The target was a DUF1036 domain-containing protein from Streptomyces, possibly a single domain of it. Its site combined aromatic side chains on strands with neighbouring loops, and the binder was a nanobody.

Target sequence: MISIWNNHTQTIGAVIEWFNPNCKGDPWEKAGWYVIEPGTTKQVWRGNHNFNRFWYGFVFAVDGRKWTGNFPETVPPQAFQWCRTISSSTSESVGMFEKDAAGSGSNWVWAFGEVIPIP

Starting nanobody: QVQLQESGGGLVQAGGSLRLSCAASGTIFSIDIMGWYRQAPGKEREFVAAINDLRITLYADSVKGRFTISRDNAKNTVYLQMNSLKPEDTAVYYCAVTVRLPSTGRLVTYWGQGTQVTVSS

The two are predicted to dock like this:
């Protein structure tokens, strides 16, 4: 199970990308937008995430803050679940970050934000 | 630059067994996912089995219990042991390997040329 915790002060939108063997030609799939309110956690993957070691994501906040990386990907402005090779005339290119599921356990939480959690 | 060499296909009678091999070579930093797909005449390519670098496996429902995927990380080779073969398993079998390239650090998926498996009734 993968969840996103919004530890930022503004609403965030997220895209995730993972291995999907049923996608033709390029066995990767991308989906979004997961909208997460400040201080809340949202489940973005229900099943076992242990097979797909490397996961990719892109996160932006309504204040313009972004969490990005070096892996280019196209994403549309609307909700989607596409094989990685799919794009549209309204899609924009974003830089995806990479996360390694090794050692993540059964409940993997991705935290975004600058707010220090109270112990 | 990565090359895939598949072997082990052929003709076998129903109920028989075959073992496919696919070796990856070239400029590779690491190998992530190795897998097998198949395409029968007039049909779309379908997923068969995959194995990650921690040896966690994934199977299509149609082959569960009959096919076993394994890998040898020292040889960069993936194997598919196919038991209890049926005529509907007749297809071209393709190896697919996701590798991390040293030049970019990115994961790129490469496909083999395919090996024919024919199961006679």
């Amino acid at each position: 199970m993968i969840s996103i915790w919004n530890n930022h002060t503004q609403t965030i939108g997220a895209v995730i990308e993972w291995f999907n063997p049923n996608c033709k030609g390029d066995p990767w799939e991308k989906a979004g937008w997961y909208v997460i309110e400040p201080g809340t956690t949202k489940q973005v993957w229900r099943g076992n995430h242990n097979f797909n070691r490397f996961w990719y994501g892109f996160v932006f906040a309504v204040d313009g803050r972004k969490w990005t990386g070096n892996f280019p990907e196209t994403v549309p402005p609307q909700a989607f679940q596409w094989c990685r090779t799919i794009s549209s005339s309204t899609s924009e290119s974003v830089g995806m970050f990479e996360k390694d599921a090794a050692g993540s356990g059964s409940n993997w939480v991705w935290a975004f934000g600058e707010v220090i959690p109270i112990p | 630059q990565v090359q895939l060499q598949e072997s082990g296909g052929g003709l076998v009678q129903a109920g028989g067994s075959l073992r496919l091999s696919c070796a990856a070579s070239g400029t590779i930093f690491s190998i992530d996912i190795m897998g097998w797909y198949r395409q029968a005449p007039g049909k779309e390519r379908e997923f068969v089995a995959a194995i990650n670098d921690l040896r966690i496996t994934l199977y299509a429902d149609s082959v569960k219990g009959r096919f076993t995927i394994s890998r040898d990380n020292a040889k960069n080779t993936v194997y598919l042991q196919m038991n209890s073969l049926k005529p509907e398993d007749t297809a071209v079998y393709y190896c697919a390997v996701t590798v991390r390239l040293p030049s970019t650090g990115r994961l790129v998926t490469y496909w083999g040329q395919g090996t024919q498996v024919t199961v006679s009734s």

All structures and outcomes were computed rather than measured, with each swap's effect inferred from the predicted interface. Numbering is sequential along each chain, not an antibody scheme. Each design was built on and compared with the incumbent, the best so far. Swaps and "positions" refer to the binder.

## Design 1

The first swaps were A to V at position 50 (CDR2) and T to L at position 98 (CDR3), whose original residues grazed target F51 and W28, respectively. Computed binding went up, and both were kept. Each new side chain packed against that partner and also reached target F19, probably filling space beside the aromatic rings.

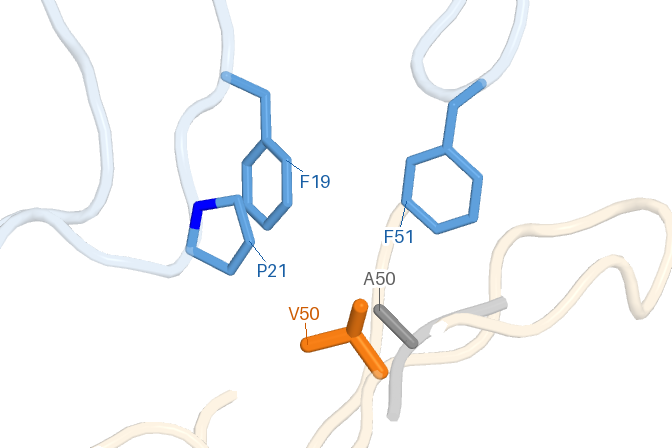
A to V at position 50 with target F19, P21 and F51; close-ups show old side chains gray, new ones orange and target residues blue. Here and below, any dashes link polar atoms that lie close in one sampled model; the discussion ignores those that don't recur across predictions.

## Design 2

V to A at position 50 and L to T at position 98 reversed those swaps, replacing residues that touched target F19. S to E at position 103 (CDR3) changed one without lasting contacts. The calculation disfavored the design. Binder E103 found no steady partner, and both reverted residues lost target F19, the likely cost.

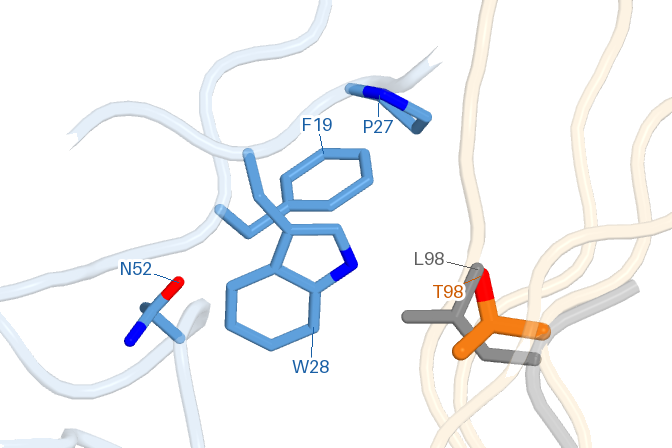
L to T at position 98 with target F19, P27 and W28.

## Design 3

N to F at position 52 (CDR2) replaced a residue that lay against target F51 and hydrogen-bonded to its backbone. T to I at position 109 (CDR3) changed one resting on target P27. The design came out far behind in the prediction, with no reliable binding geometry. Phenylalanine's inability to form that bond may have mattered.

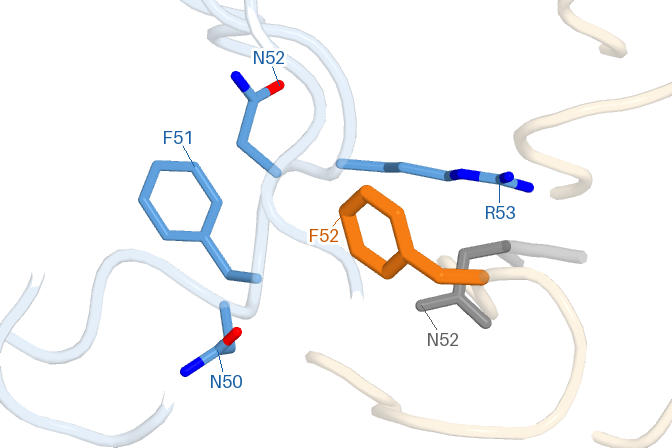
N to F at position 52 with target N50, F51 and N52.

## Design 4

In CDR2, T to A at position 57 and L to R at position 58 changed residues that respectively brushed and packed against target F51. The calculation favored the pair, which joined the incumbent. Both contacts persisted, with arginine forming no salt bridge, and binder V50 gained target P21. These small differences did not clearly explain the gain.

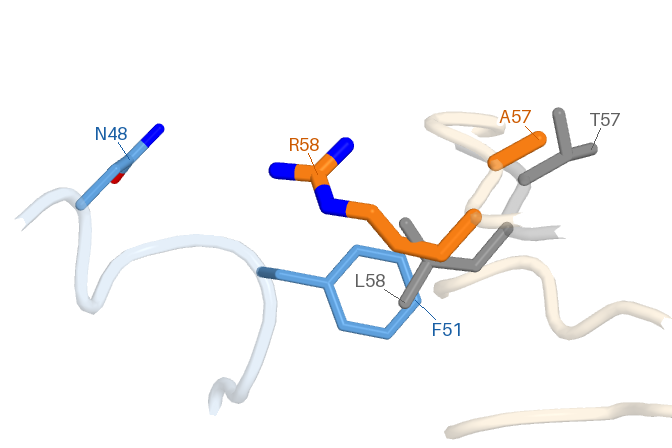
T to A at position 57 and L to R at position 58 with target N48 and F51.

## Design 5

N to H at position 52 and I to F at position 56 (CDR2) replaced the backbone-bonding asparagine and another residue touching target F51. They were expected to reduce affinity greatly. Phenylalanine covered target N50 and F51, but histidine lay against target N52 without the hydrogen bond. Binder I33 and V50 lost target F51, suggesting that the rings disturbed the surrounding fit.

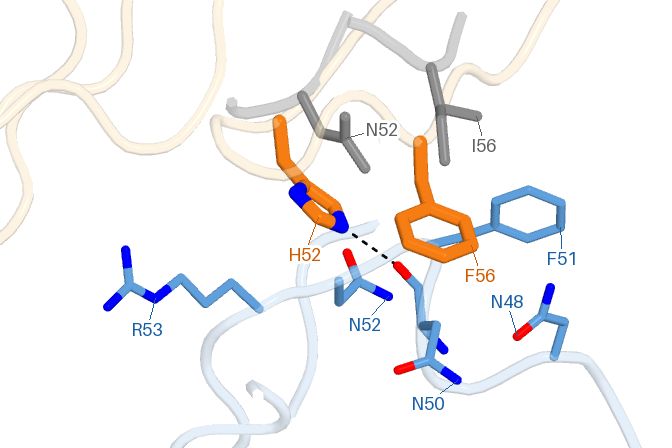
N to H at position 52 and I to F at position 56 with target N50, F51 and N52.

## Design 6

CDR3 received V to A at position 99, R to I at position 106 and T to V at position 109. The first had no stable partner, while the others touched target F71 and P27, respectively. The design came out ahead in the prediction and became the incumbent. Binder I106 packed on target P72, and binder V109 and W111 on P27, although target F54 and W28 each lost some packing. Nonpolar cover of the prolines plausibly helped, but no swap was tested alone.

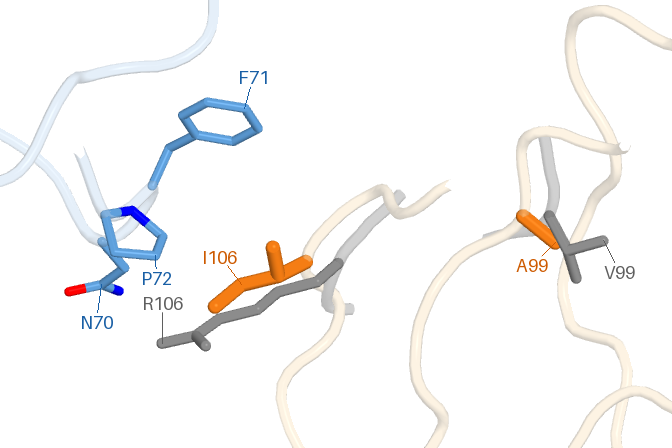
R to I at position 106 and V to A at position 99 with target N70, F71 and P72.

## Design 7

N to D at position 52 altered the residue bonded to target F51's backbone, and L to R at position 98 the one against target F19 and W28. Computed binding went down steeply, and the complex could not be placed reliably. Aspartate lacks asparagine's hydrogen-bond donor, and arginine's charge may have been costly to bury.

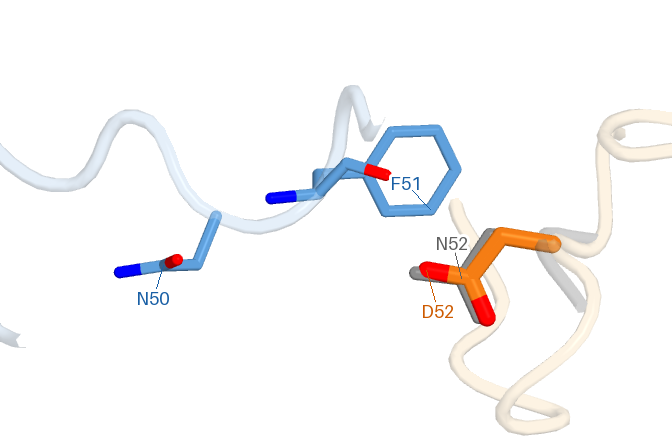
N to D at position 52, overlaid on the earlier pose, with target N50 and F51.

## Design 8

This design combined D to Y at position 32 (CDR1), V to F at position 50 and D to W at position 53 (CDR2). The old residues had, in order, touched target F54, packed among target F19, P21 and F51, and formed a salt bridge with target R53. It was strongly disfavored by the calculation. Tyrosine and tryptophan both lay against target R53, but the salt bridge vanished and position 50 lost target F51. Added bulk apparently could not compensate.

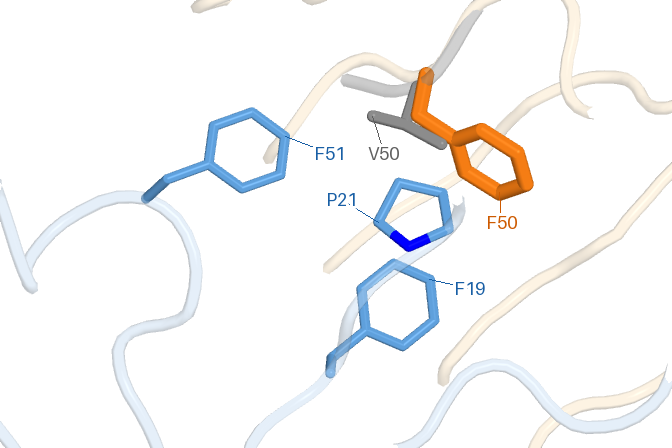
V to F at position 50 with target F19, P21 and F51.

## Design 9

D to G at position 53 removed the partner of target R53, while I to W at position 56 enlarged a residue on target F51. The pair was expected to reduce affinity sharply. Tryptophan added target N50, but glycine held no contact and binder D32 left target F54. The missing salt bridge was a plausible cause, as was the larger ring.

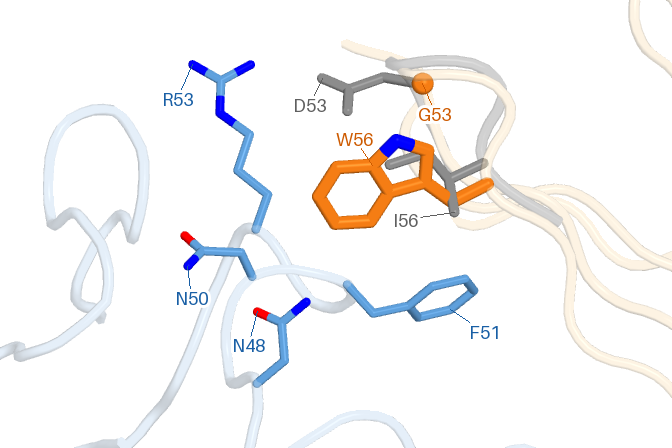
D to G at position 53 and I to W at position 56 with target N50, F51 and R53.

## Design 10

R to Y at position 58 and I to P at position 106 changed residues resting on target F51 and P72, respectively. The prediction put this design far behind. Tyrosine touched target P21 instead and proline target F71, while binder W111 lost target P27. Proline's rigid backbone may have reshaped CDR3.

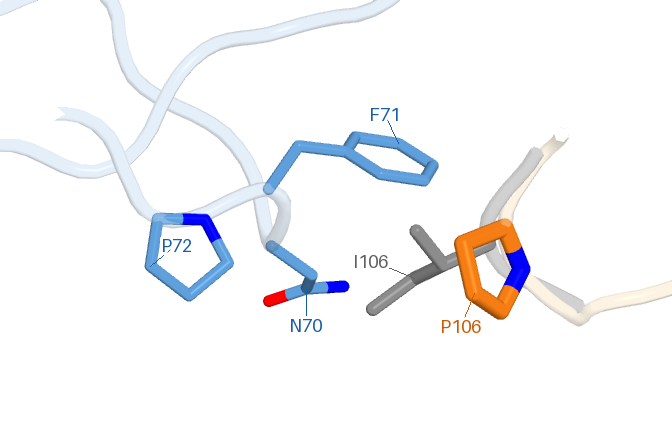
I to P at position 106 with target N70, F71 and P72.

## Design 11

V to Y at position 50 and L to Y at position 98 enlarged the residues sharing target F19. Computed binding fell heavily. Both tyrosines kept that contact, and binder Y50 hydrogen-bonded to target F51's backbone. However, target F51 lost packing from binder positions 33, 50 and 52, and position 98 lost target W28. The rings were probably too large for this space.

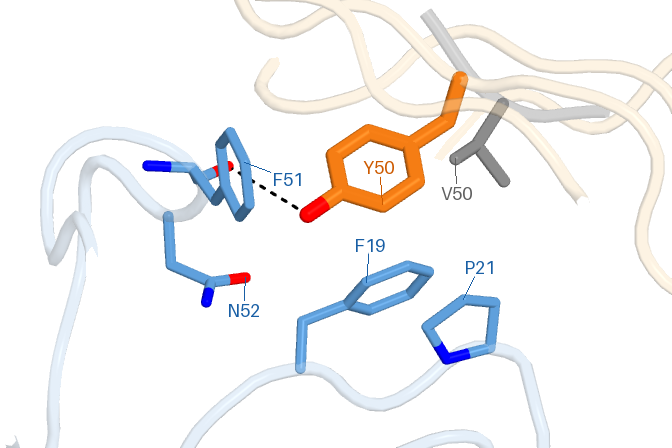
V to Y at position 50 with target F19, P21 and F51.

## Design 12

The swaps were V to A at position 50, N to S at position 52 and V to T at position 109. The outgoing residues had contacted target F19, P21 and F51, the F51 backbone, and P27, respectively. The calculation strongly disfavored the design and gave no dependable arrangement. Shorter or more polar side chains presumably weakened several contacts together.

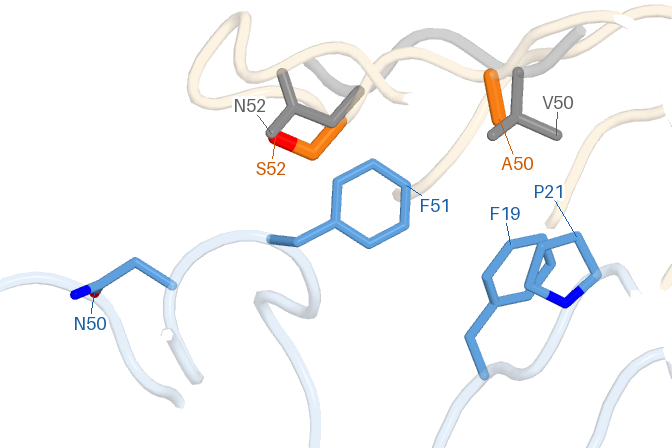
V to A at position 50 and N to S at position 52 with target F19, P21 and F51.

## Design 13

I to T at position 106, L to K at position 107 and V to I at position 109 replaced CDR3 residues on target P72, F54 and P27, respectively. The design came out behind in the prediction. Isoleucine kept target P27, but threonine only skimmed target F71. Lysine lay along target W28, Y56 and F71 and formed a salt bridge with target E17, yet sat near target R84. Repulsion and lost packing may have outweighed the new bridge.

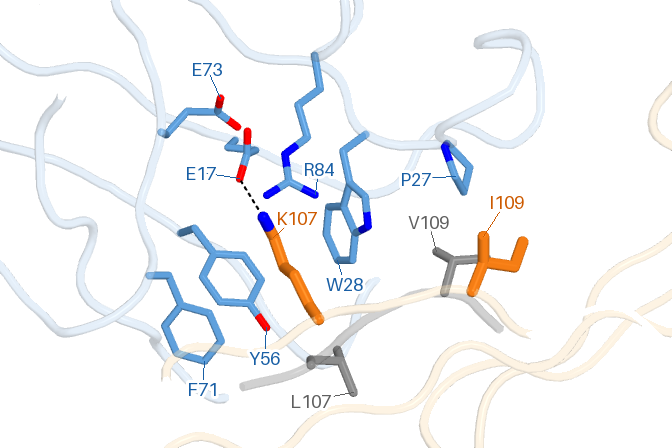
L to K at position 107 and V to I at position 109 with target E17, P27, W28, Y56 and R84.

## Design 14

F to Y at position 29 (CDR1) changed a residue with no persistent target contact, and L to F at position 107 one against target F54. Computed binding dropped steeply, leaving the binder's placement uncertain. Crowding at position 107 was possible, though an indirect effect of position 29 could not be excluded.

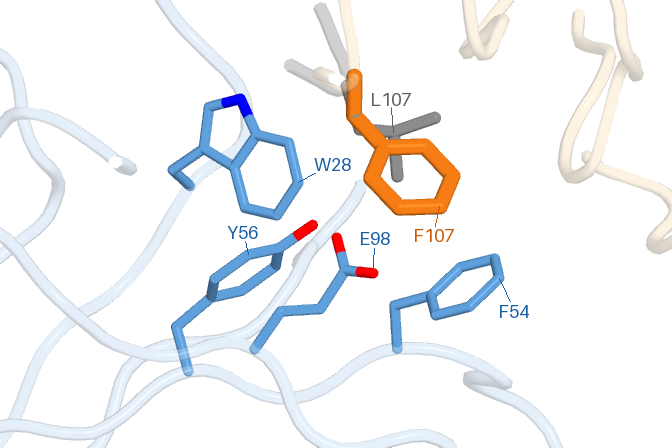
L to F at position 107, overlaid on the earlier pose, with target W28, F54 and Y56.

## Design 15

N to F at position 52 was paired with R to N at position 58, both replacing residues against target F51. The swaps were expected to reduce affinity greatly, and no trustworthy complex emerged. As in design 3, the backbone-bonding asparagine was gone, making its loss the likelier cause.

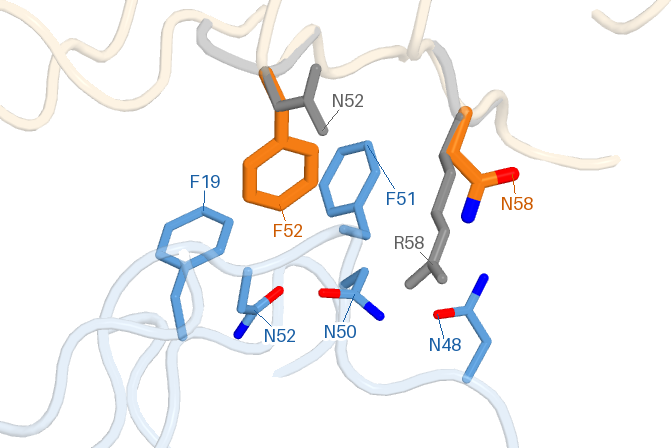
N to F at position 52 and R to N at position 58, overlaid on the earlier pose, with target N50, F51 and N52.

## Design 16

D to F at position 32 and V to L at position 109 enlarged residues touching target F54 and P27, respectively. The design was heavily disfavored by the calculation. Both contacts survived, and phenylalanine added target N52 and R53, but the binder shifted. Binder Y37, V50 and W111 lost packing on target P21, F19 and P27, respectively, suggesting that extra bulk had displaced it.

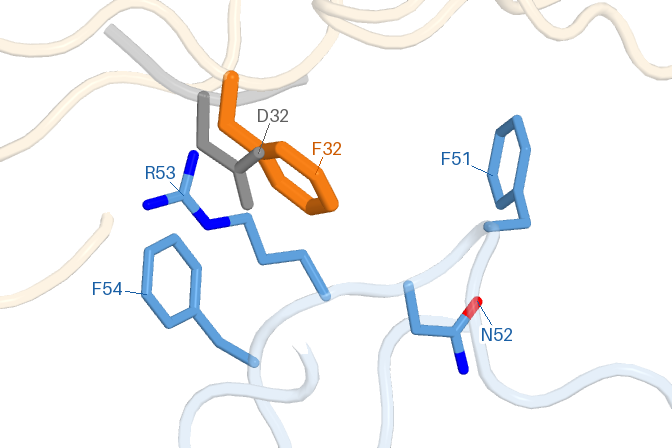
D to F at position 32 with target N52, R53 and F54.

## What the predictions favor

Design 6, carrying the swaps of designs 1 and 4 as well as its own, was the best overall. It came out far ahead of the start, with a confidently predicted interface.

Final sequence: QVQLQESGGGLVQAGGSLRLSCAASGTIFSIDIMGWYRQAPGKEREFVAVINDLRIARYADSVKGRFTISRDNAKNTVYLQMNSLKPEDTAVYYCAVLARLPSTGILVVYWGQGTQVTVSS

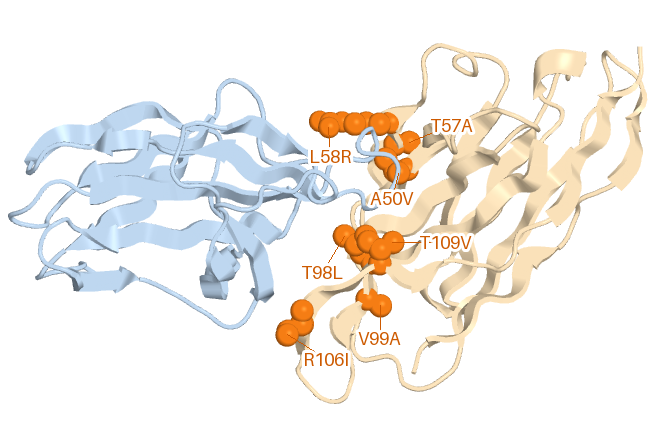
The final complex, with the target pale blue, the binder pale orange and side chains differing from the start as orange spheres.

The predictions favored moderately sized aliphatic side chains on this target's aromatic rings and prolines: binder V50 and L98 around target F19, I33 and I56 on target F51, L107 on target F54, and I106 and V109 on target P72 and P27. Binder R58 also suited the packing around target F51. Framework residues contributed too, with binder Y37 and F47 on target P21 and W111 on target P27.

The favored polar contacts were binder N52's hydrogen bond to the target F51 backbone and binder D53's salt bridge with target R53. Every design replacing either fell far behind in the prediction, though always with other swaps present. Salt bridges from binder E44 to target K24 and binder R100 to target E98 were retained but never tested.

Since swaps always came in groups, the cautions are inferences. The predictions argued against aromatic side chains at positions 32, 50, 52, 53, 56, 58, 98 and 107, positive charge at 98 or 107, proline at 106, and shrinking positions 50 and 98. They favored a close fit that preserved existing contacts over bulk that added new ones.